This site poses a mixed chemical problem: a greasy, aromatic patch ringed by charge, with basic side chains on most sides and a few acidic ones at one edge. A binder has to bury oily surface in the middle and still pair charges correctly around the rim. The target is a cold shock domain-containing protein from the Terrabacteria group, a small fold of the kind known for binding nucleic acids. The binder is a nanobody, whose three variable loops (CDR1, CDR2 and CDR3) do most of the touching. Every structure and every change in binding described here is computed, not measured.

Target sequence: MARGKIKRIFAERGYGFIRLEDNSEVFFHRSSVKDTAFESLAEGQEVEVQVQSAARGPRASEVKPVQEQSRT

Starting binder sequence: QVQLQESGGGLVQAGGSLRLSCAASGSFDFVLDMGWYRQAPGKLRELVAAILDDGTTVYADSVKGRFTISRDNAKNTVYLQMNSLKAEDTAVYYCNAFVYRGRLFNEYWGQGTQVTVSS

Predicted complex (target, then binder):
């Protein structure tokens, strides 16, 4: 699992992009979102990402909110 | 380093048809998403249709059943078949794409092509 921040969400298109900690970006489709609804995600939100290398570039196979809240 | 070249706009009678094309060229790994936006004078720019590299499409409600988006991945070209055109379809149509290069996805826009529907 890699960590990143949601760069952009296209709600009407059902997908978005995530900026990973290594400064690369990965595409995700709403079908890869776990533990929450795609519609509840926000740009800038920190997420955990399972990255799958594919012929058409890196794609997220799983995207979920960071499991532990960073504030108490 | 990436260019979007639009073609196929013009003047057409109401009820007629036009086919827009937009080709992506330049240096890149692949084109992920391609689509069309439009903007009429005095109105906000709106999404018309978009298509992912796997063929998944989205359409604005105002064009469903009249417009068809398609793409040729080998040519990195998107098409918009516009049928049953109405005066309300008059606008500048902009090609839009998300392109993967250098481990990043970048957004590109075409220069726009005018579509005018006369009654």
């Amino acid at each position: 699992m890699a960590r990143g921040k949601i760069k952009r969400i296209f709600a009407e298109r059902g997908y978005g992009f995530i900026r990973l900690e290594d400064n690369s970006e990965v595409f995700f489709h709403r079908s890869s979102v776990k533990d929450t609804a795609f519609e509840s995600l926000a740009e800038g939100q920190e997420v955990e990402v399972q990255v799958q290398s594919a012929a058409r570039g890196p794609r997220a196979s799983e995207v979920k909110p960071v499991q532990e809240q960073s504030r108490t | 380093q990436v260019q979007l070249q639009e073609s196929g706009g013009g003047l057409v009678q109401a009820g007629g048809s036009l086919r827009l094309s937009c080709a992506a060229s330049g240096s890149f790994d692949f084109v992920l998403d391609m689509g069309w936006y439009r903007q009429a004078p005095g109105k906000l720019r709106e999404l018309v249709a978009a298509i992912l590299d796997d063929g998944t499409t989205v359409y604005a409600d105002s064009v469903k059943g009249r417009f068809t988006i398609s793409r040729d991945n080998a040519k990195n070209t998107v098409y918009l078949q516009m049928n049953s055109l109405k005066a309300e379809d008059t606008a500048v149509y902009y090609c839009n794409a998300f392109v993967y290069r250098g481990r990043l996805f970048n957004e590109y826009w075409g220069q726009g092509t005018q579509v005018t529907v006369s009654s």

Residues are numbered sequentially along each chain as shown. In the starting model, binder Leu32, Leu52, Phe98 and Phe105 cover the target's aromatic patch (Phe10, Tyr15, Phe17, Phe27). Around them, binder Asp33 pairs with target Arg13, Asp53 with Arg56 and Arg59, Glu107 with Arg8, and Arg103 with Asp22. This design is the first template.

The first candidate carries two mutations, Thr56 to Ile in CDR2 and Phe98 to Ile in CDR3. Thr56 has no steady contact with the target, while Phe98 lies against target Phe10 and Phe17. Predicted affinity for the target after the pair of mutations: improved. Ile98 keeps both phenylalanine contacts and Ile56 brushes target His29, although binder Asp53 loses a backbone hydrogen bond to Arg56. Perhaps a smaller greasy side chain is enough at 98, but the two mutations are not separated. This candidate becomes the template.

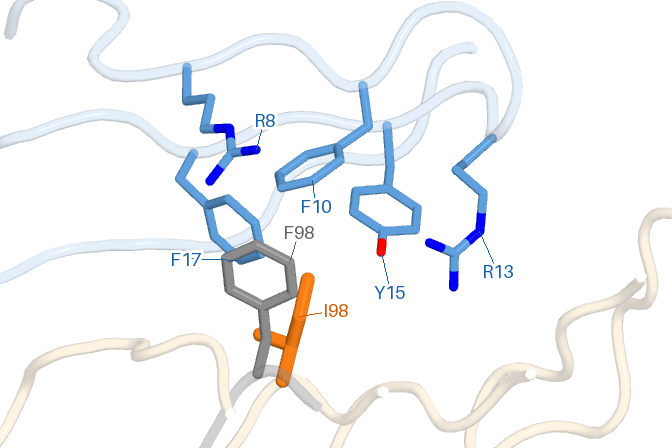
Close-up of Phe98 to Ile, with the old side chain in gray, the new one in orange and target residues Arg8, Phe10, Arg13, Tyr15 and Phe17 in blue. Dashes in these pictures mark polar contacts in a single prediction; the text counts only contacts that most of the models share.

The next candidate changes two neighbors in CDR2, Leu52 to Tyr and Asp53 to Ser. Leu52 sits against target Tyr15 and Phe27; Asp53 forms salt bridges with target Arg56 and Arg59. If both mutations are made, the binder is predicted to bind the target far worse. Tyr52 keeps Tyr15 but loses Phe27, and Ser53 keeps only a hydrogen bond to Arg56. Losing a negative charge between two arginines is a likely part of the cost, though the pair can't be split here. The template stays.

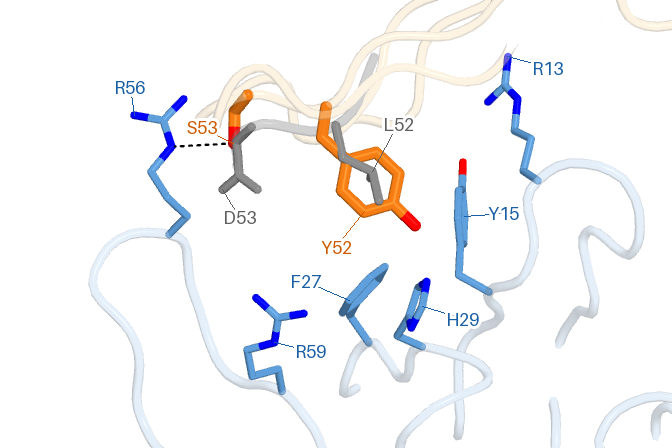
Close-up of Leu52 to Tyr and Asp53 to Ser, with target residues Arg13, Tyr15, Phe27, His29, Arg56 and Arg59.

Now CDR1: Phe30 to Ser together with Asp33 to Phe. Phe30 covers target Arg56 and Gly57, and Asp33 holds target Arg13 by a salt bridge and Tyr15 by a hydrogen bond. The double variant is predicted to bind the target far worse, and the template is kept. Ser30 hydrogen-bonds to the backbone of Arg56, but Phe33 turns to target Phe27 and the whole pose shifts. The swap at 33 removes a charge that answers Arg13, which plausibly hurts; this candidate alone can't assign the blame.

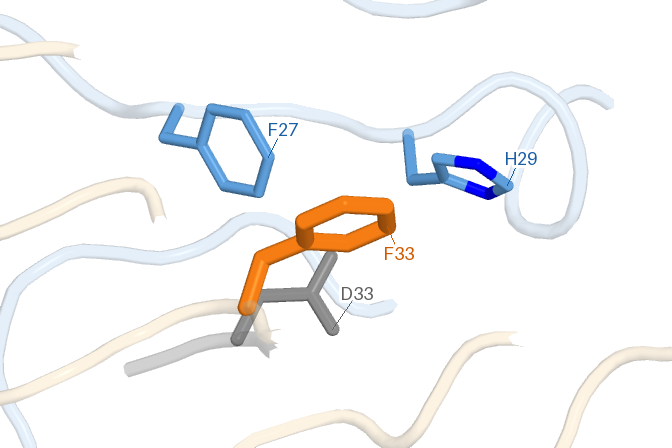
Close-up of Asp33 to Phe, with the old binder laid onto the new pose and target residues Phe27 and His29.

Leu32 to Gln is a single mutation in CDR1, at a residue wedged against target Phe17 and Phe27. What it does to predicted binding is weaken it, so the template is unchanged. Gln32 retains Phe27 but not Phe17, and a new salt bridge from binder Asp54 to target Arg59 does not make up for it. A polar side chain is probably a poor match for two phenylalanines.

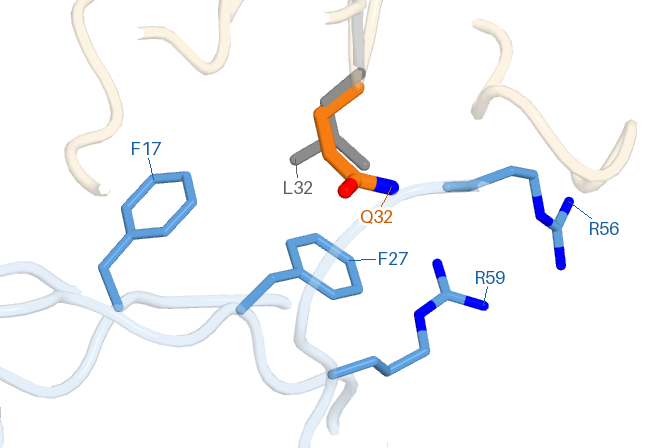
Close-up of Leu32 to Gln, with target residues Phe17, Phe27, Arg56 and Arg59.

In CDR3, Leu104 to Tyr alters a side chain that rests on target Glu25. Under this mutation the predicted affinity hardly moves, and the template stands. Tyr104 still rests on Glu25 and adds a hydrogen bond to the backbone of target Asn23. The extra contact seems to buy little, perhaps because this is the polar edge of the site, where an aromatic ring has no greasy partner.

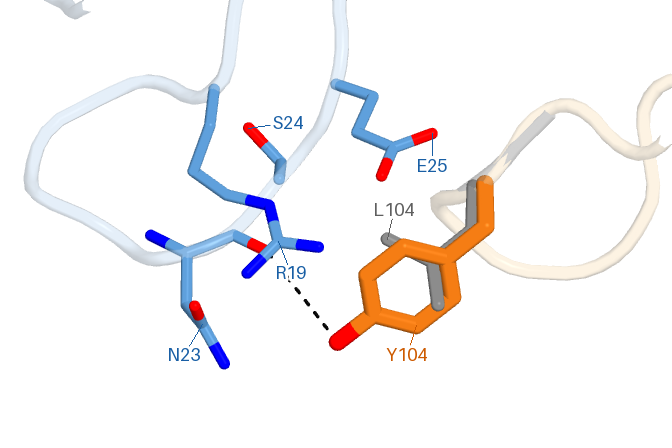
Close-up of Leu104 to Tyr, with target residues Arg19, Asn23, Ser24 and Glu25.

Phe30 comes up again, this time as Phe30 to Trp, with the old ring still over target Arg56 and Gly57. If the binder takes on this mutation, its engagement with the target will likely be preserved, about level with the template, which is retained. Trp30 stays on Arg56 and leaves Gly57, which binder Tyr100 now covers. One large aromatic ring replaces another, so little changes in kind.

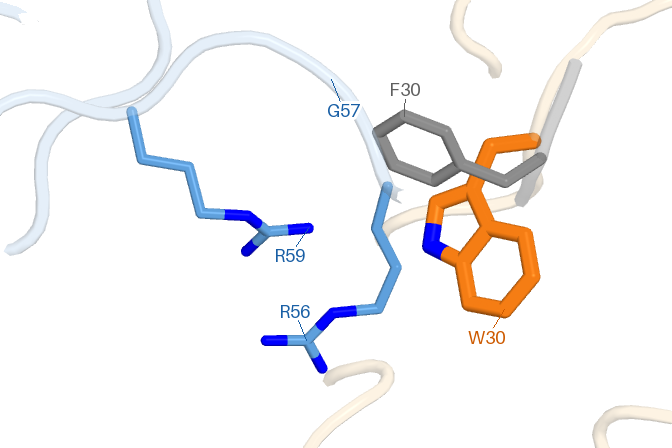
Close-up of Phe30 to Trp, with target residues Arg56, Gly57 and Arg59.

Another pair: Val31 to Gln in CDR1 and Leu104 to His in CDR3. Val31 has no steady contact, and Leu104 rests on target Glu25. Predicted affinity after both mutations: reduced, and the template remains. Yet His104 touches Asn23 and Glu25 and hydrogen-bonds to Glu25, while Gln31 still finds no partner. The local contacts don't explain the drop; the one visible loss is binder Ala50 against target Arg13.

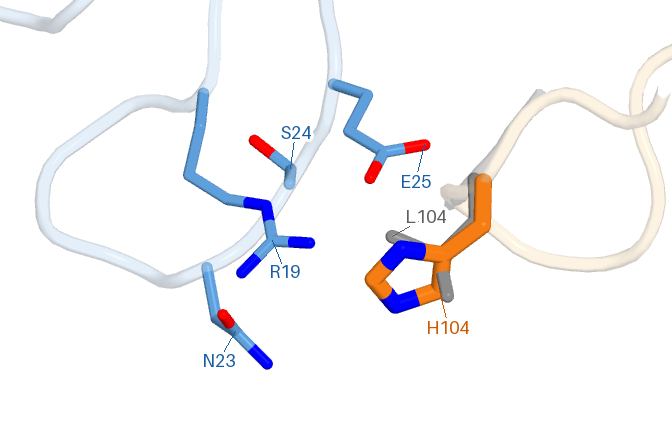
Close-up of Leu104 to His, with target residues Arg19, Asn23, Ser24 and Glu25.

Leu32 to Ile is paired with Val58 to Ile in CDR2. Leu32 spans target Phe17 and Phe27, and Val58 just grazes Glu12 and Arg13. If these mutations are made, the binder is expected to bind the target worse, so the template holds. Ile58 settles on Arg13, but Ile32 loses Phe17, as Gln32 did. Isoleucine is as greasy as leucine, so its different shape may be what matters, if position 32 is the cause.

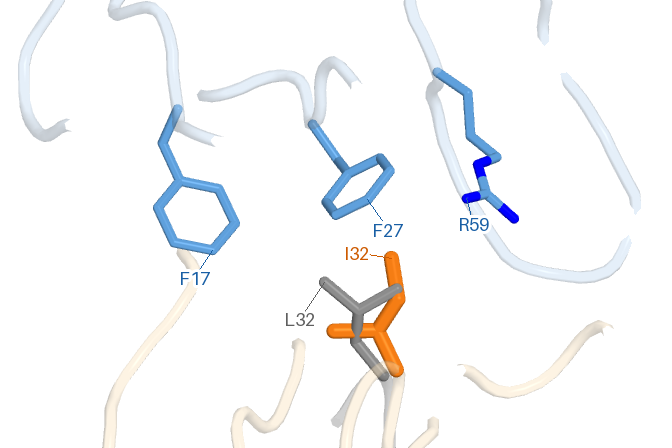
Close-up of Leu32 to Ile, with target residues Phe17, Phe27 and Arg59.

Phe30 to Ser now appears alone, replacing the ring over target Arg56 and Gly57. The Ser30 variant is a keeper: it is predicted to bind the target better, and it becomes the template. Ser30 hydrogen-bonds to the backbone of Arg56, and binder Tyr100 and Phe105 move onto Gly57, with Phe105 also reaching Pro58. Asp53 gives up its salt bridge with Arg56 but keeps Arg59. A small polar side chain seems to suit this spot better than a bulky ring. Since the same mutation failed alongside Asp33 to Phe on the same template, the change at 33 looks responsible for that earlier fall.

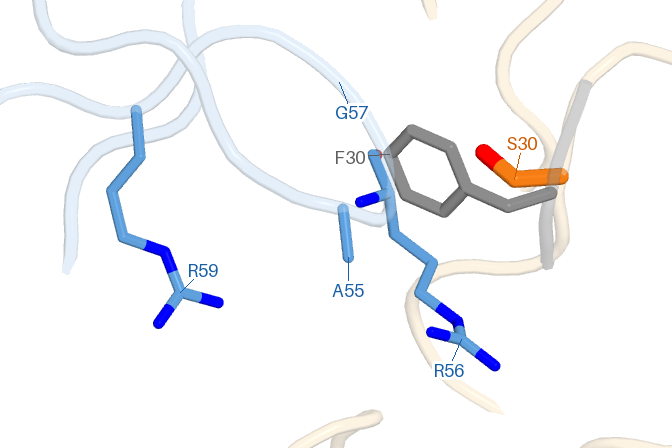
Close-up of Phe30 to Ser, with target residues Ala55, Arg56, Gly57 and Arg59.

The next candidate joins Ile56 to His in CDR2 with Tyr100 to Ala in CDR3. Ile56 only brushes target His29; Tyr100 lies across Gly57 and Pro58. What the pair does to predicted binding is weaken it severely, and the template is kept. His56 brushes His29 just as before, whereas Ala100 does no more than graze Arg56, and Phe105 lets go of Gly57. The lost aromatic surface at 100 is the likelier cause, though neither mutation is tested alone.

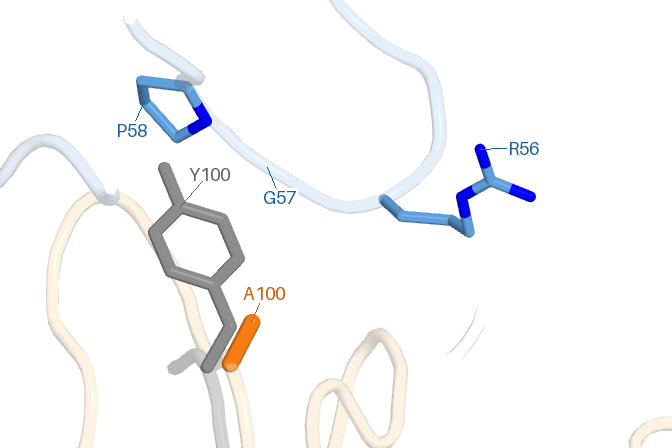
Close-up of Tyr100 to Ala, with target residues Arg56, Gly57 and Pro58.

Asp53 to Tyr alters the CDR2 residue that sits on target Arg56 and forms a salt bridge with Arg59. Under this mutation the predicted affinity moves downward, and the template stays. Tyr53 still covers Arg56 and hydrogen-bonds to Arg59, so contact survives but the negative charge does not. That charge probably matters beside two arginines.

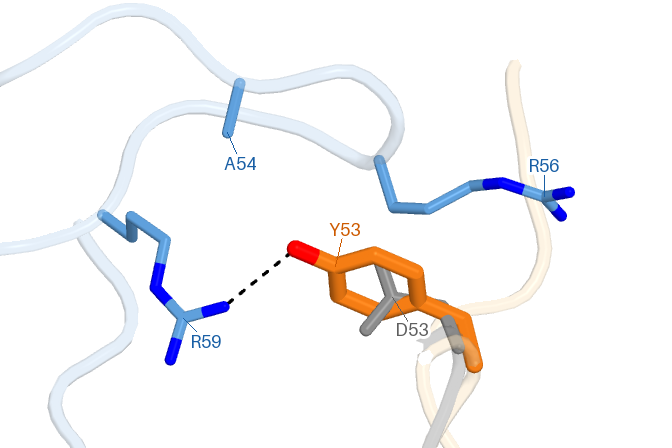
Close-up of Asp53 to Tyr, with target residues Ala54, Arg56 and Arg59.

Arg103 to Tyr falls in CDR3, where the arginine forms a salt bridge with target Asp22, rests on Ser24 and pairs backbone to backbone with Glu25. If the binder takes on this mutation, its engagement with the target will likely be impaired; the template is unchanged. Tyr103 keeps the Ser24 and Glu25 contacts and loses only the salt bridge, which points to the missing positive charge.

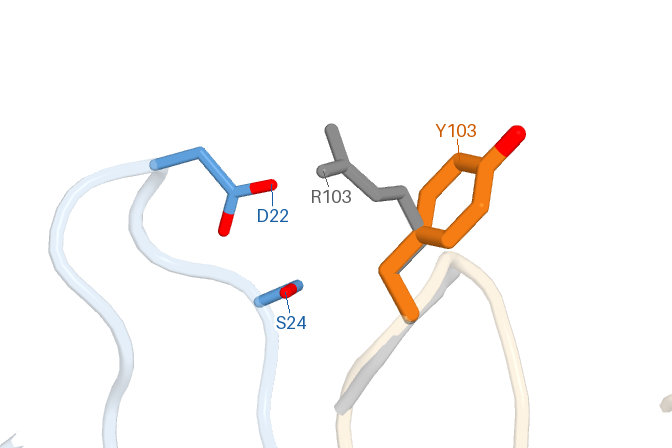
Close-up of Arg103 to Tyr, with target residues Asp22 and Ser24.

Val31 to Ser is combined with Leu104 to Ile. Val31 grazes target Arg56, and Leu104 rests on Glu25. Predicted affinity after the two mutations: sharply reduced, leaving the template in place. Neither new side chain holds a steady contact, the pose shifts, and Arg103 loses its salt bridge with Asp22. Ile104 may be too short to reach Glu25, but the pair leaves the cause open.

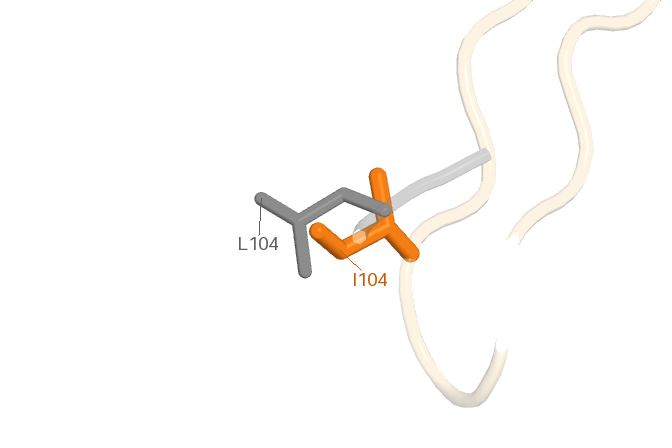
Close-up of Leu104 to Ile, with the old binder laid onto the new pose and no target residue close enough to be drawn.

Leu52 to Arg puts a charge in CDR2 where leucine meets target Tyr15 and Phe27. If this mutation is made, the model expects the binder to hold the target worse, and the template survives. Arg52 keeps Phe27, loses Tyr15 and sits near Arg59, a like charge. Positive beside positive is a plausible penalty, even with Asp53 regaining its salt bridge to Arg56.

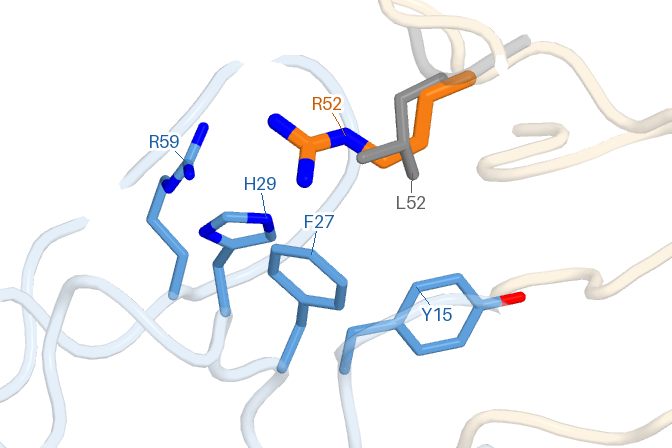
Close-up of Leu52 to Arg, with target residues Tyr15, Phe27, His29 and Arg59.

Leu32 to Gln returns with Asp54 to Glu in CDR2. Leu32 touches target Phe17 and Phe27, and Asp54 forms a salt bridge with Arg59. The double variant is predicted to bind the target worse, so the template is not replaced. Gln32 again loses Phe17, and Glu54 finds no steady partner despite keeping its charge. The polar side chain at 32 likely contributes, as it did alone; the share due to Glu54 is unknown.

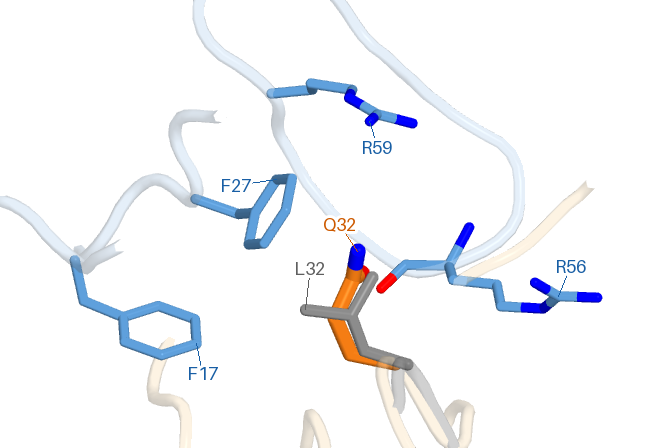
Close-up of Leu32 to Gln, with target residues Phe17, Phe27, Arg56 and Arg59.

Arg103 to Lys revisits the salt bridge with target Asp22 and the contacts with Ser24 and Glu25. What it does to predicted binding is leave it roughly as is, and the template stays. Lys103 keeps Ser24 and the Glu25 backbone pairing, with no close salt bridge modelled. Unlike tyrosine, it remains positive, and that may be enough near Asp22.

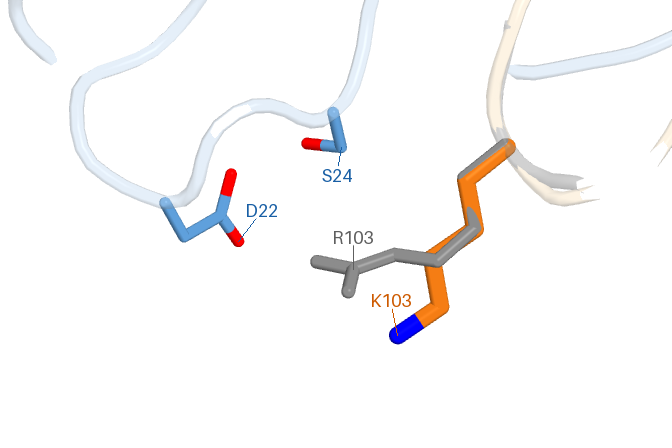
Close-up of Arg103 to Lys, with target residues Asp22 and Ser24.

Finally, Leu104 to Arg, again at the residue resting on target Glu25. Under this mutation the predicted affinity barely moves, and the template remains. Arg104 stays on Glu25 and hydrogen-bonds to the backbone of Asn23, but it also approaches Arg19. Attraction to one neighbor and repulsion from the other may roughly cancel.

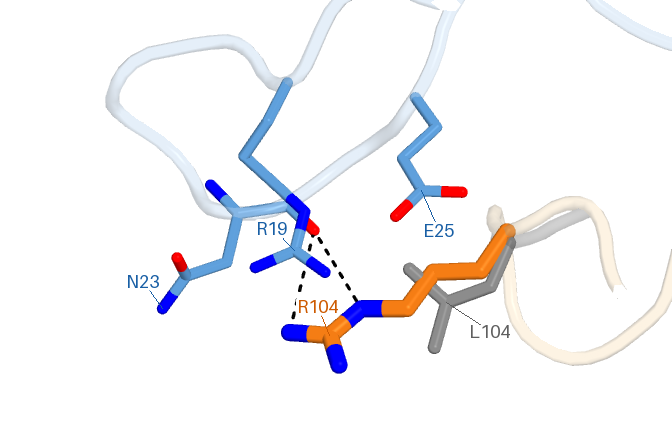
Close-up of Leu104 to Arg, with target residues Arg19, Asn23 and Glu25.

The overall best is therefore the starting binder with Phe30 to Ser, Thr56 to Ile and Phe98 to Ile, predicted to bind far better than the start.

Final binder sequence: QVQLQESGGGLVQAGGSLRLSCAASGSFDSVLDMGWYRQAPGKLRELVAAILDDGITVYADSVKGRFTISRDNAKNTVYLQMNSLKAEDTAVYYCNAIVYRGRLFNEYWGQGTQVTVSS

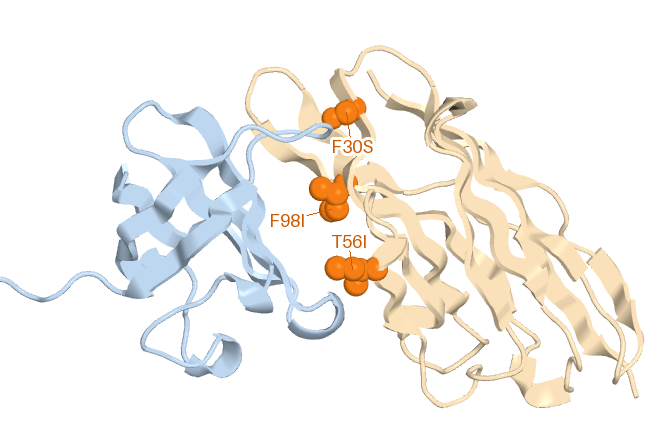
The whole final complex, with the target in pale blue, the binder in pale orange and the side chains that differ from the start as orange spheres.

What this target wants, as far as the predictions favor anything, is a greasy center with matched charges around it. Binder position 32 favors leucine against Phe17 and Phe27; glutamine weakens binding there, and isoleucine probably does too. Position 52 also favors leucine, and arginine costs affinity. Isoleucine serves at 98, though its benefit was seen only together with Ile56. Phe105, never varied, covers much of the same patch. An aromatic side chain at 100 appears useful over Gly57 and Pro58.

Around the rim, negative charge is favored at 53, facing Arg56 and Arg59, and apparently at 33, facing Arg13. Positive charge is favored at 103, near Asp22, where lysine does about as well as arginine. Position 30 favors small, polar serine over a large ring. Position 104 accepts leucine, tyrosine or arginine; histidine and isoleucine appeared only in weaker pairs that also changed Val31, so their own effects stay open. The things to avoid are polar or positively charged side chains in the greasy center, and trading away a charge that already faces its opposite, even when the replacement still makes contact.